Designing a nanobody against archease

A loop phenylalanine offers its aromatic ring at a site on the protein archease that is rich in aspartate and glutamate. The structures and outcomes described here all come from computer prediction, and no binding was measured.

Target sequence: MKGFEFFDVTADAGFWAYGHDLEEVFENAALAMFEVMTDTSLVEAAEERRVEITSEDRVSLLYDWLDELLFIHDTEFILFSKFKVKIDEKDDGLHLTGTAMGEEIKEGHERRDEVKAVTFHMMEILDEDGLIKARVILDL

Starting nanobody: QLQLVESGGGLVQAGGSLRLSCTASGSARRMGWFRQGPGKEREFVAYIIVAFDYTYYADSVKGRFTISRDNAKNTLYLQMNSLKSEDTAVYYCAAKYRTRIIKRVWGKGTRVTVSS

Co-folded model of the target and the binder:
């Protein structure tokens, strides 16, 4: 089973990302976002970018994770295809340490849609029967 | 450290308008407004991506609220029109601050009360 599923949203992109823990959900959500923009199977995991984030709760952390990856993509012209996430609960909130691996945009990459923004719209994380899922809507 | 100071809250009748301000002590990449109504969790209201001057809104405020920014003054605004009792909340300015660790910084909040 894919770690994510797209659903129809007029003029935007929406997906559910799945995982057995929160880290897996965050990794699959990142992959889904880049699948909107390209065929990630054609993006080599050659270069690494590290991300450290502190947020108040799980939904805010998911937003910040995806938003930071989009920011790096927009400013460094890199596409990502592999992600690793570690999330720790601390006294001052949730702490994420993550890596994203990919390569600079080149002619061999498929050009699909441009993501303008990650949104808080309908963003939700649910725990159901040992499966965690997150809904994300991207503004295209 | 980035600091955010909100102002402009108050008591207003339904259908009225208020303009909230948030002055930042430095530059921020993403800025926005959240609110927390009585007995409710904090919820998103509006956001601006400074680099693109791109804005987006919660469905409940689209068409009534306008977010804007004065870059020269590092000030974020929220123009709130056609206010409803459901808009009663403490409104918080928030900004993403990037150093070694990315985090969201919050203001102290400004109270908006919409009376019918």
């Amino acid at each position: 089973m894919k770690g994510f599923e797209f659903f129809d949203v007029t003029a935007d992109a929406g997906f559910w990302a799945y995982g057995h823990d929160l880290e897996e959900v965050f990794e699959n959500a990142a992959l889904a976002m880049f699948e909107v923009m390209t065929d990630t199977s054609l993006v080599e995991a050659a270069e690494e970018r590290r991300v450290e984030i502190t947020s108040e709760d799980r939904v805010s952390l998911l937003y910040d994770w995806l938003d930071e990856l989009l920011f790096i993509h927009d400013t460094e012209f890199i596409l990502f295809s592999k992600f690793k996430v570690k999330i720790d609960e601390k006294d001052d909130g949730l702490h994420l340490t993550g890596t994203a691996m990919g390569e600079e945009i080149k002619e061999g990459h498929e050009r699909r849609d441009e993501v303008k923004a990650v949104t808080f719209h309908m963003m939700e994380i649910l725990d159901e029967d040992g499966l965690i899922k997150a809904r994300v809507i991207l503004d295209l | 450290q980035l600091q955010l100071v909100e102002s402009g809250g108050g008591l207003v009748q339904a259908g009225g308008s208020l303009r909230l301000s948030c002055t930042a002590s430095g530059s921020a990449r993403r800025m926005g407004w959240f609110r927390q109504g009585p007995g409710k969790e904090r919820e998103f209201v509006a956001y601006i991506i400074v680099a693109f001057d791109y804005t987006y809104y919660a469905d409940s405020v689209k068409g009534r609220f306008t977010i804007s920014r004065d870059n020269a003054k590092n000030t974020l605004y929220l123009q709130m029109n056609s206010l409803k009792s459901e808009d009663t909340a403490v409104y918080y300015c928030a900004a993403k601050y990037r150093t070694r660790i990315i985090k969201r910084v919050w203001g102290k909040g400004t109270r908006v009360t919409v009376s019918s």

Numbering is sequential along each chain and follows no antibody scheme. That phenylalanine, target Phe120, rests against Phe34 and Phe44 of the binder's framework. The binder's first and third loops, CDR1 and CDR3, meet the acidic residues with arginine and lysine, while CDR2 supplies aromatic side chains. Each candidate is made from, and compared with, the best design so far, called the template.

Candidate 1. Problem: What does Y54W+Y56L+R104Y do, across CDR2 and CDR3? Solution: Predicted binding is weaker, and no reliable pose emerges. In the template, binder Tyr54 hydrogen-bonds to target Asp139, Tyr56 to target Tyr63 and Val118, and Arg104 pairs with target Glu56 and Asp64. Two hydroxyls and a charge leave those positions together, so no single edit can be blamed.

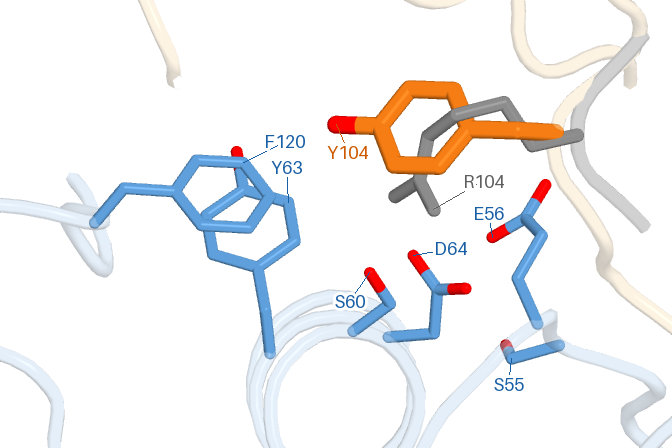
R104Y laid onto the template's pose, with the old side chain gray, the new one orange, and target residues including Glu56 and Asp64 blue. Each close-up shows one of several predicted models, with close polar atoms joined by dashes; the discussion ignores those that don't recur across predictions.

Candidate 2. Problem: How does Y47S fare at the start of CDR2? Solution: It is predicted to bind worse. Binder Tyr47 lies against target Tyr63, and serine is probably too small to replace that contact between rings, although the candidate's pose is uncertain.

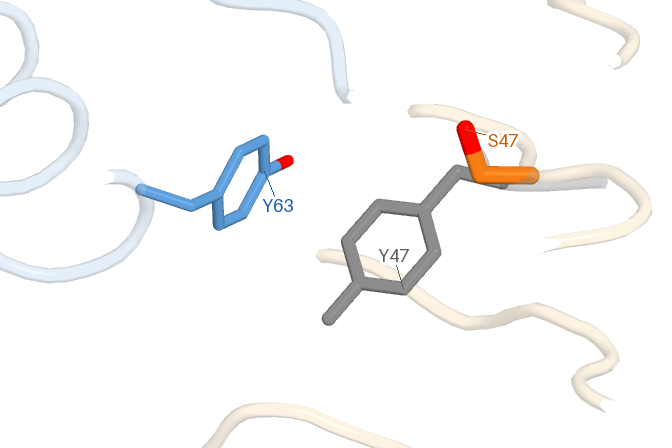
Y47S beside target Tyr63.

Candidate 3. Problem: What if Y54E puts an acid in CDR2? Solution: The modelled interaction gets weaker, with no dependable placement of the binder. Its Tyr54 had covered target Lys116, Ala117 and Asp139 and hydrogen-bonded to the aspartate. Glutamate lacks the ring and may be repelled by that same aspartate.

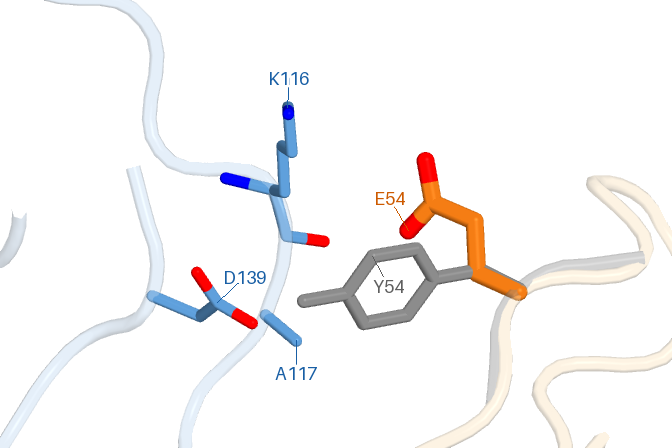
Y54E laid onto the template's pose, near target Lys116, Ala117 and Asp139.

Candidate 4. Problem: What comes of Y56N, further along CDR2? Solution: Predicted binding weakens. Binder Tyr56 hydrogen-bonds to the target's Tyr63 and Val118 backbone while leaning on Thr119. Asparagine can also form hydrogen bonds but may be too short to span these partners; the new pose is too uncertain to confirm this.

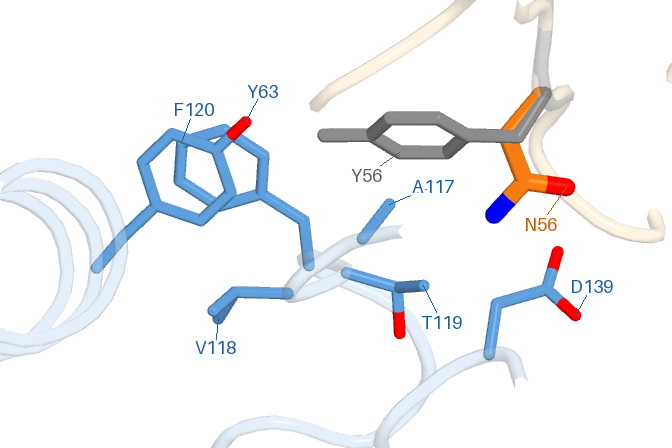
Y56N laid onto the template's pose, with target Tyr63, Val118 and Thr119.

Candidate 5. Problem: How does CDR3 respond to K96N+I102V+R104W? Solution: The candidate is predicted to bind worse and cannot be placed reliably. Binder Lys96 had formed salt bridges with target Asp64 and Asp67, and Arg104 with target Glu56 and Asp64, while Ile102 lay along the target strand around Ile53. Losing two positive charges is a plausible cause, but the edits are not separated.

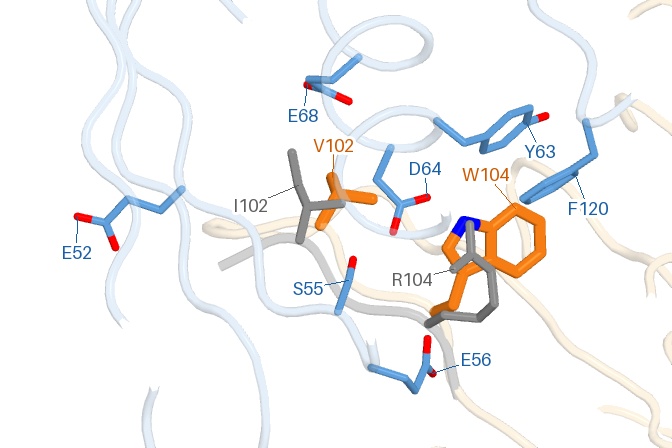
I102V+R104W laid onto the template's pose, near target Glu52, Glu56, Asp64 and Glu68.

Candidate 6. Problem: What happens when F52N makes a CDR2 position polar? Solution: The modelled interaction gets stronger, and this becomes the template. Binder Phe52 pressed against target Asp74, whereas Asn52 has no consistent partner. A hydrophobic ring is a poor neighbour for a carboxylate, so the gain may come from letting water reach the aspartate.

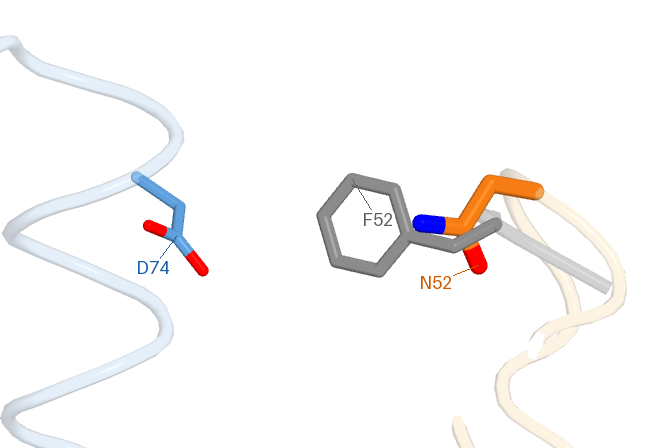
F52N beside target Asp74.

Candidate 7. Problem: What follows from R29L+R30E+R98I, in CDR1 and CDR3? Solution: Predicted binding is much weaker, and the pose is unresolved. Binder Arg29 and Arg98 had paired with target Glu68, and binder Arg30 with target Asp67. Removing three positive charges and adding a negative one probably suits this acidic helix badly, though each edit's share is unknown.

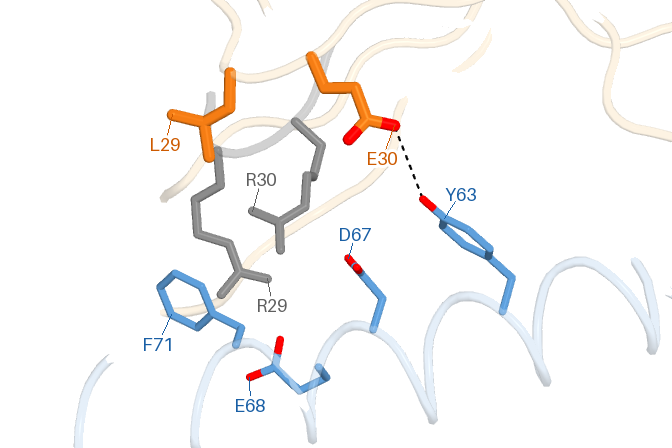
R29L+R30E with target Asp67, Glu68 and Phe71.

Candidate 8. Problem: What does R29Y do in CDR1? Solution: It is predicted to bind far better and is carried forward. Binder Arg29 had a salt bridge to target Glu68 and touched target Phe71. Tyrosine keeps both partners, now meeting the glutamate through a hydrogen bond. Its ring may fit the phenylalanine better than a flexible arginine does.

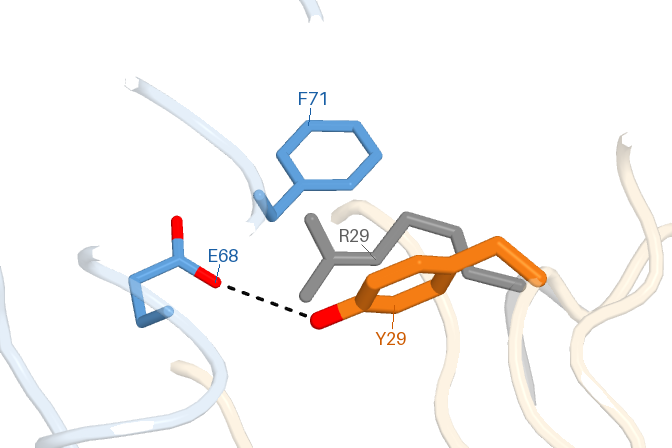
R29Y with target Glu68 and Phe71.

Candidate 9. Problem: How does I102M, a hydrophobic exchange in CDR3, turn out? Solution: The modelled interaction gets much weaker. Both residues make backbone hydrogen bonds with target Glu52 and Thr54 and sit against target Ile53 and Glu68, so the contacts do not explain the loss. Possibly the branched isoleucine holds a strand shape better than flexible methionine.

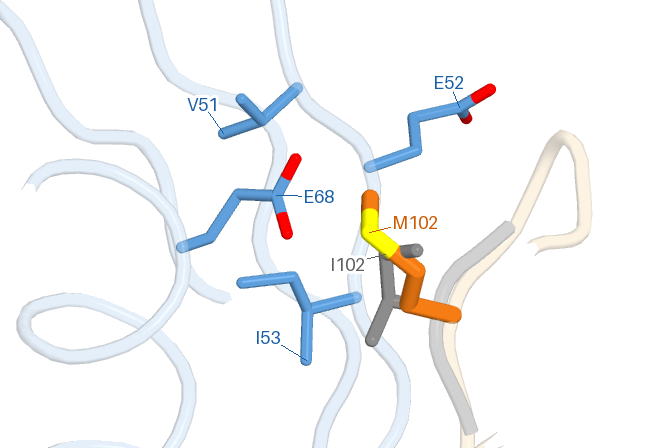
I102M among target Val51, Glu52, Ile53 and Glu68.

Candidate 10. Problem: What about I102V+K103N+R104Y, at consecutive CDR3 positions? Solution: The candidate is predicted to bind far worse and has no trustworthy pose. In the template, Ile102 pairs with the target strand, Lys103 only grazes target Thr54, and Arg104 bridges target Glu56 and Asp64. Losing the arginine may matter, but this combination cannot single it out.

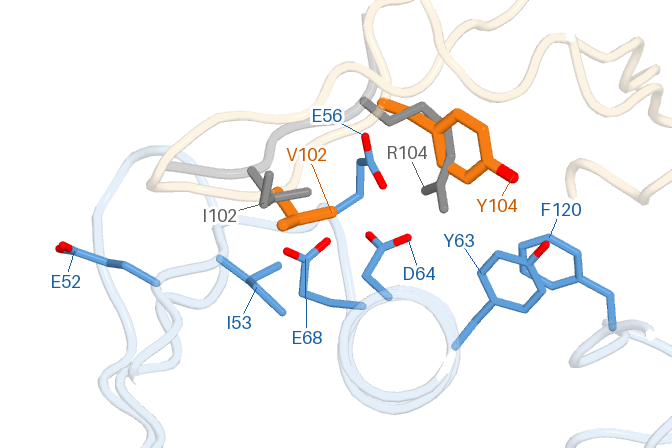
I102V+R104Y laid onto the template's pose, near target Ile53, Glu56 and Asp64.

Candidate 11. Problem: What if R100G removes a CDR3 side chain? Solution: Predicted binding is weaker. Binder Arg100 formed a salt bridge with target Glu52, and glycine makes no lasting contact. The missing charge pair is the likely cost, perhaps along with a looser loop.

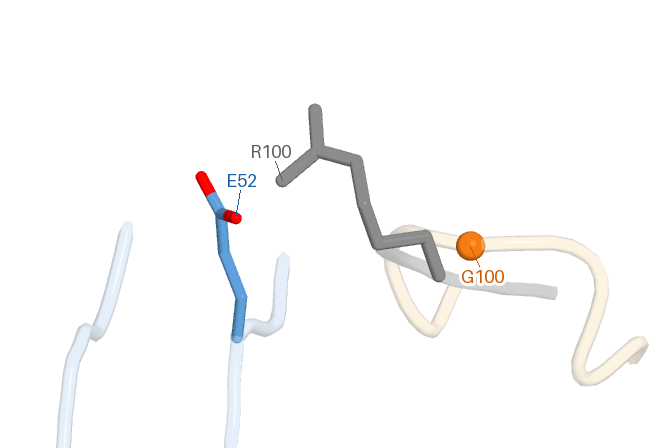
R100G beside target Glu52.

Candidate 12. Problem: How does R104Y fare alone? Solution: The modelled interaction becomes much weaker, leaving the pose in doubt. Binder Arg104 engages both Glu56 and Asp64 of the target, and neutral tyrosine can form neither salt bridge. This suggests that the position needs its charge, consistent with candidates 1, 5 and 10.

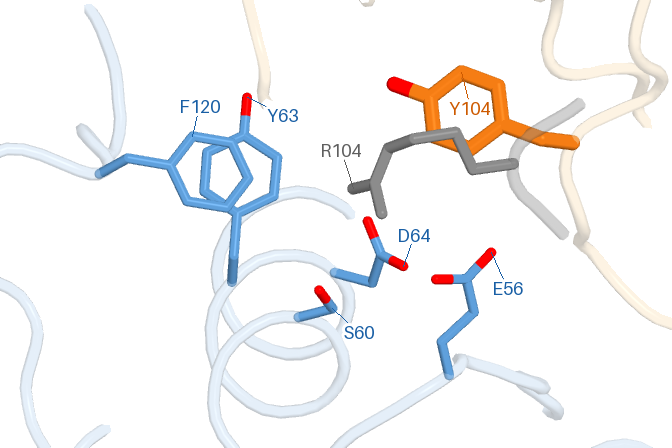
R104Y with target Glu56, Ser60, Tyr63 and Asp64.

Candidate 13. Problem: What results from Y54W+Y56N+K103Q, in CDR2 and CDR3? Solution: Predicted binding is far weaker. The binder's tyrosines had held the target's Lys116 to Phe120 stretch and Asp139. In a shifted pose, Trp54 merely brushes target Asp74 and Asn56 target Lys116, while Gln103 settles against target Thr54. New contacts form elsewhere, but binder Phe44, Tyr47 and Lys96 part from target Phe120, Tyr63 and Asp64, respectively. The tyrosines may help set the binder's orientation.

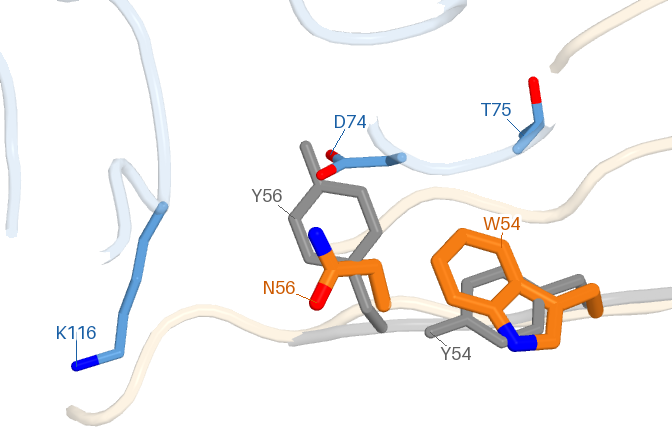
Y54W+Y56N with the old binder laid onto the new pose, near target Asp74, Thr75 and Lys116.

Candidate 14. Problem: What does Y29V+Y54E+R98K do, with an edit in each loop? Solution: It is predicted to bind worse. Binder Val29 still touches target Phe71 but lacks the hydrogen bond to Glu68, while binder Lys98 keeps the salt bridge to that glutamate and loses the phenylalanine. Binder Glu54 retains none of the tyrosine's contacts. The pose shifts, pairing binder Asp59 with target Lys116 but pulling both framework phenylalanines off target Phe120. Lost aromatic packing may explain the combined result.

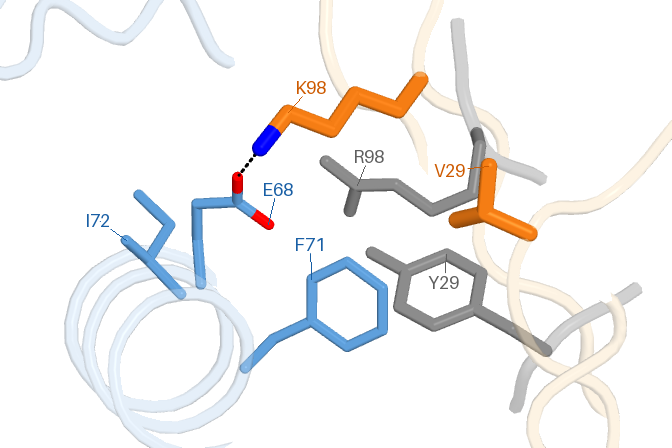
Y29V+R98K with target Glu68, Phe71 and Ile72.

Candidate 15. Problem: What happens when R30Y adds another ring to CDR1? Solution: The modelled interaction gets far weaker. Binder Arg30 lay against target Asp67 in a salt bridge, whereas Tyr30 rests on target Tyr63. The new packing apparently cannot make up for taking a polar partner from the aspartate.

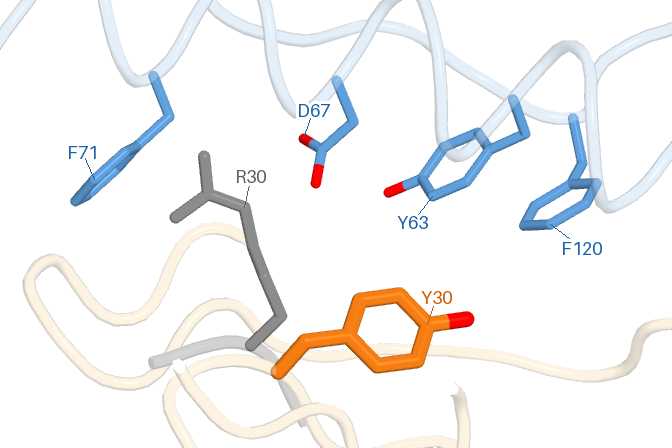
R30Y with target Tyr63, Asp67 and Phe71.

Candidate 16. Problem: How does R30N+T99G+K103R fare, across CDR1 and CDR3? Solution: Predicted binding is stronger, and all three edits enter the template. Binder Asn30 holds target Asp67 by a hydrogen bond in place of the salt bridge. Position 99 still has no stable contact, and Arg103 skims target Thr54 as lysine did. Binder Ala51 now meets target Asp74, and binder Asn52 hydrogen-bonds to the backbone of target Lys116. Meanwhile, binder Tyr29 loses its hydrogen bond to target Glu68, Lys96 its bridge to target Asp64, and Trp106 its packing on target Glu56. The loops may settle more favorably, but no one edit can be credited.

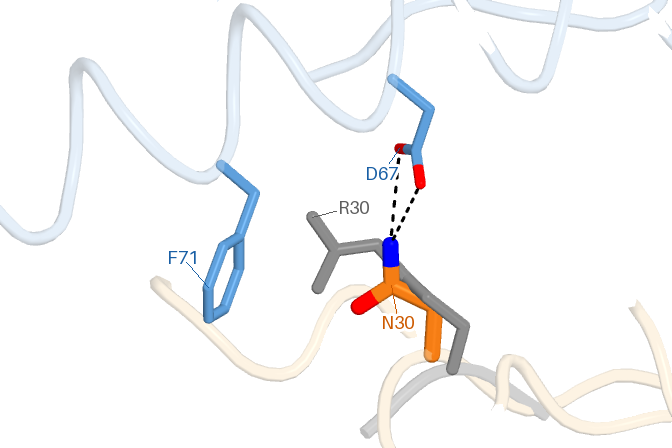
R30N with target Asp67 and Phe71.

Candidate 17. Problem: What if I49R brings a positive charge into CDR2? Solution: The candidate is predicted to bind worse. Binder Ile49 touched target Ala117. Arginine keeps that contact and adds salt bridges to the target's Asp67 and Asp74, packing against Leu70 and a hydrogen bond to the Lys116 backbone. Elsewhere, binder Tyr29 regains its hydrogen bond, but binder Tyr47 leaves target Phe120 and Lys96 loses target Glu68. The contacts give no clear explanation; burying a large charged group may cost more than it returns.

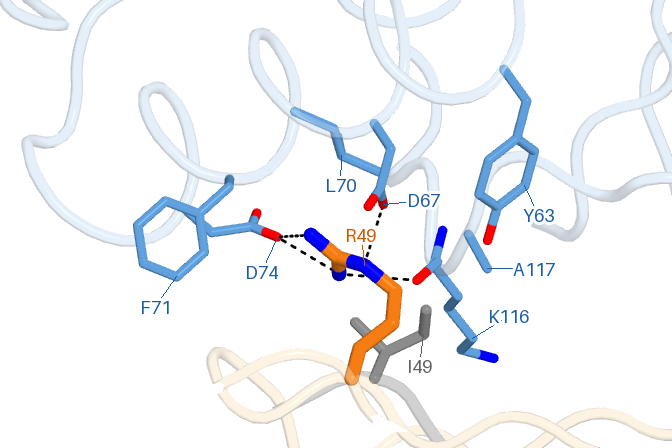
I49R with target Asp67, Leu70, Asp74, Lys116 and Ala117.

The best design is candidate 16, which carries R29Y+R30N+F52N+T99G+K103R. It is predicted to bind far better than the starting nanobody, and its interface is modelled with confidence.

Final sequence: QLQLVESGGGLVQAGGSLRLSCTASGSAYNMGWFRQGPGKEREFVAYIIVANDYTYYADSVKGRFTISRDNAKNTLYLQMNSLKSEDTAVYYCAAKYRGRIIRRVWGKGTRVTVSS

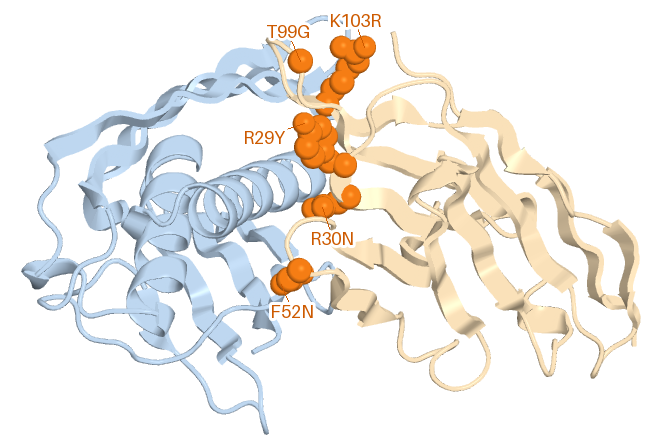
The whole final complex, with the target pale blue, the binder pale orange and the side chains that differ from the start as orange spheres.

The predictions favor a binder that meets archease's acids with a positively charged CDR3. Single edits support Arg104 against target Glu56 and Asp64, and Arg100 against target Glu52. Binder Lys96 and Arg98 serve target Asp67 and Glu68, though they were only changed in combinations. Isoleucine is preferred to methionine at binder position 102, where the backbone pairs with the target's strand.

Around these charges, the predictions favor aromatic side chains on the binder: Tyr29 on target Phe71, Tyr54 and Tyr56 along target Lys116 to Thr119, and Tyr47 joining the unedited Phe34 and Phe44 at target Phe120. Binder position 30 appears to want a polar partner for target Asp67, either asparagine or arginine, and position 52 does better with asparagine than phenylalanine. The models argue against acids facing the target's acids, shrinking the interface tyrosines, placing rings at binder positions 30 or 104, and replacing Ile49 with arginine, despite the salt bridges it adds.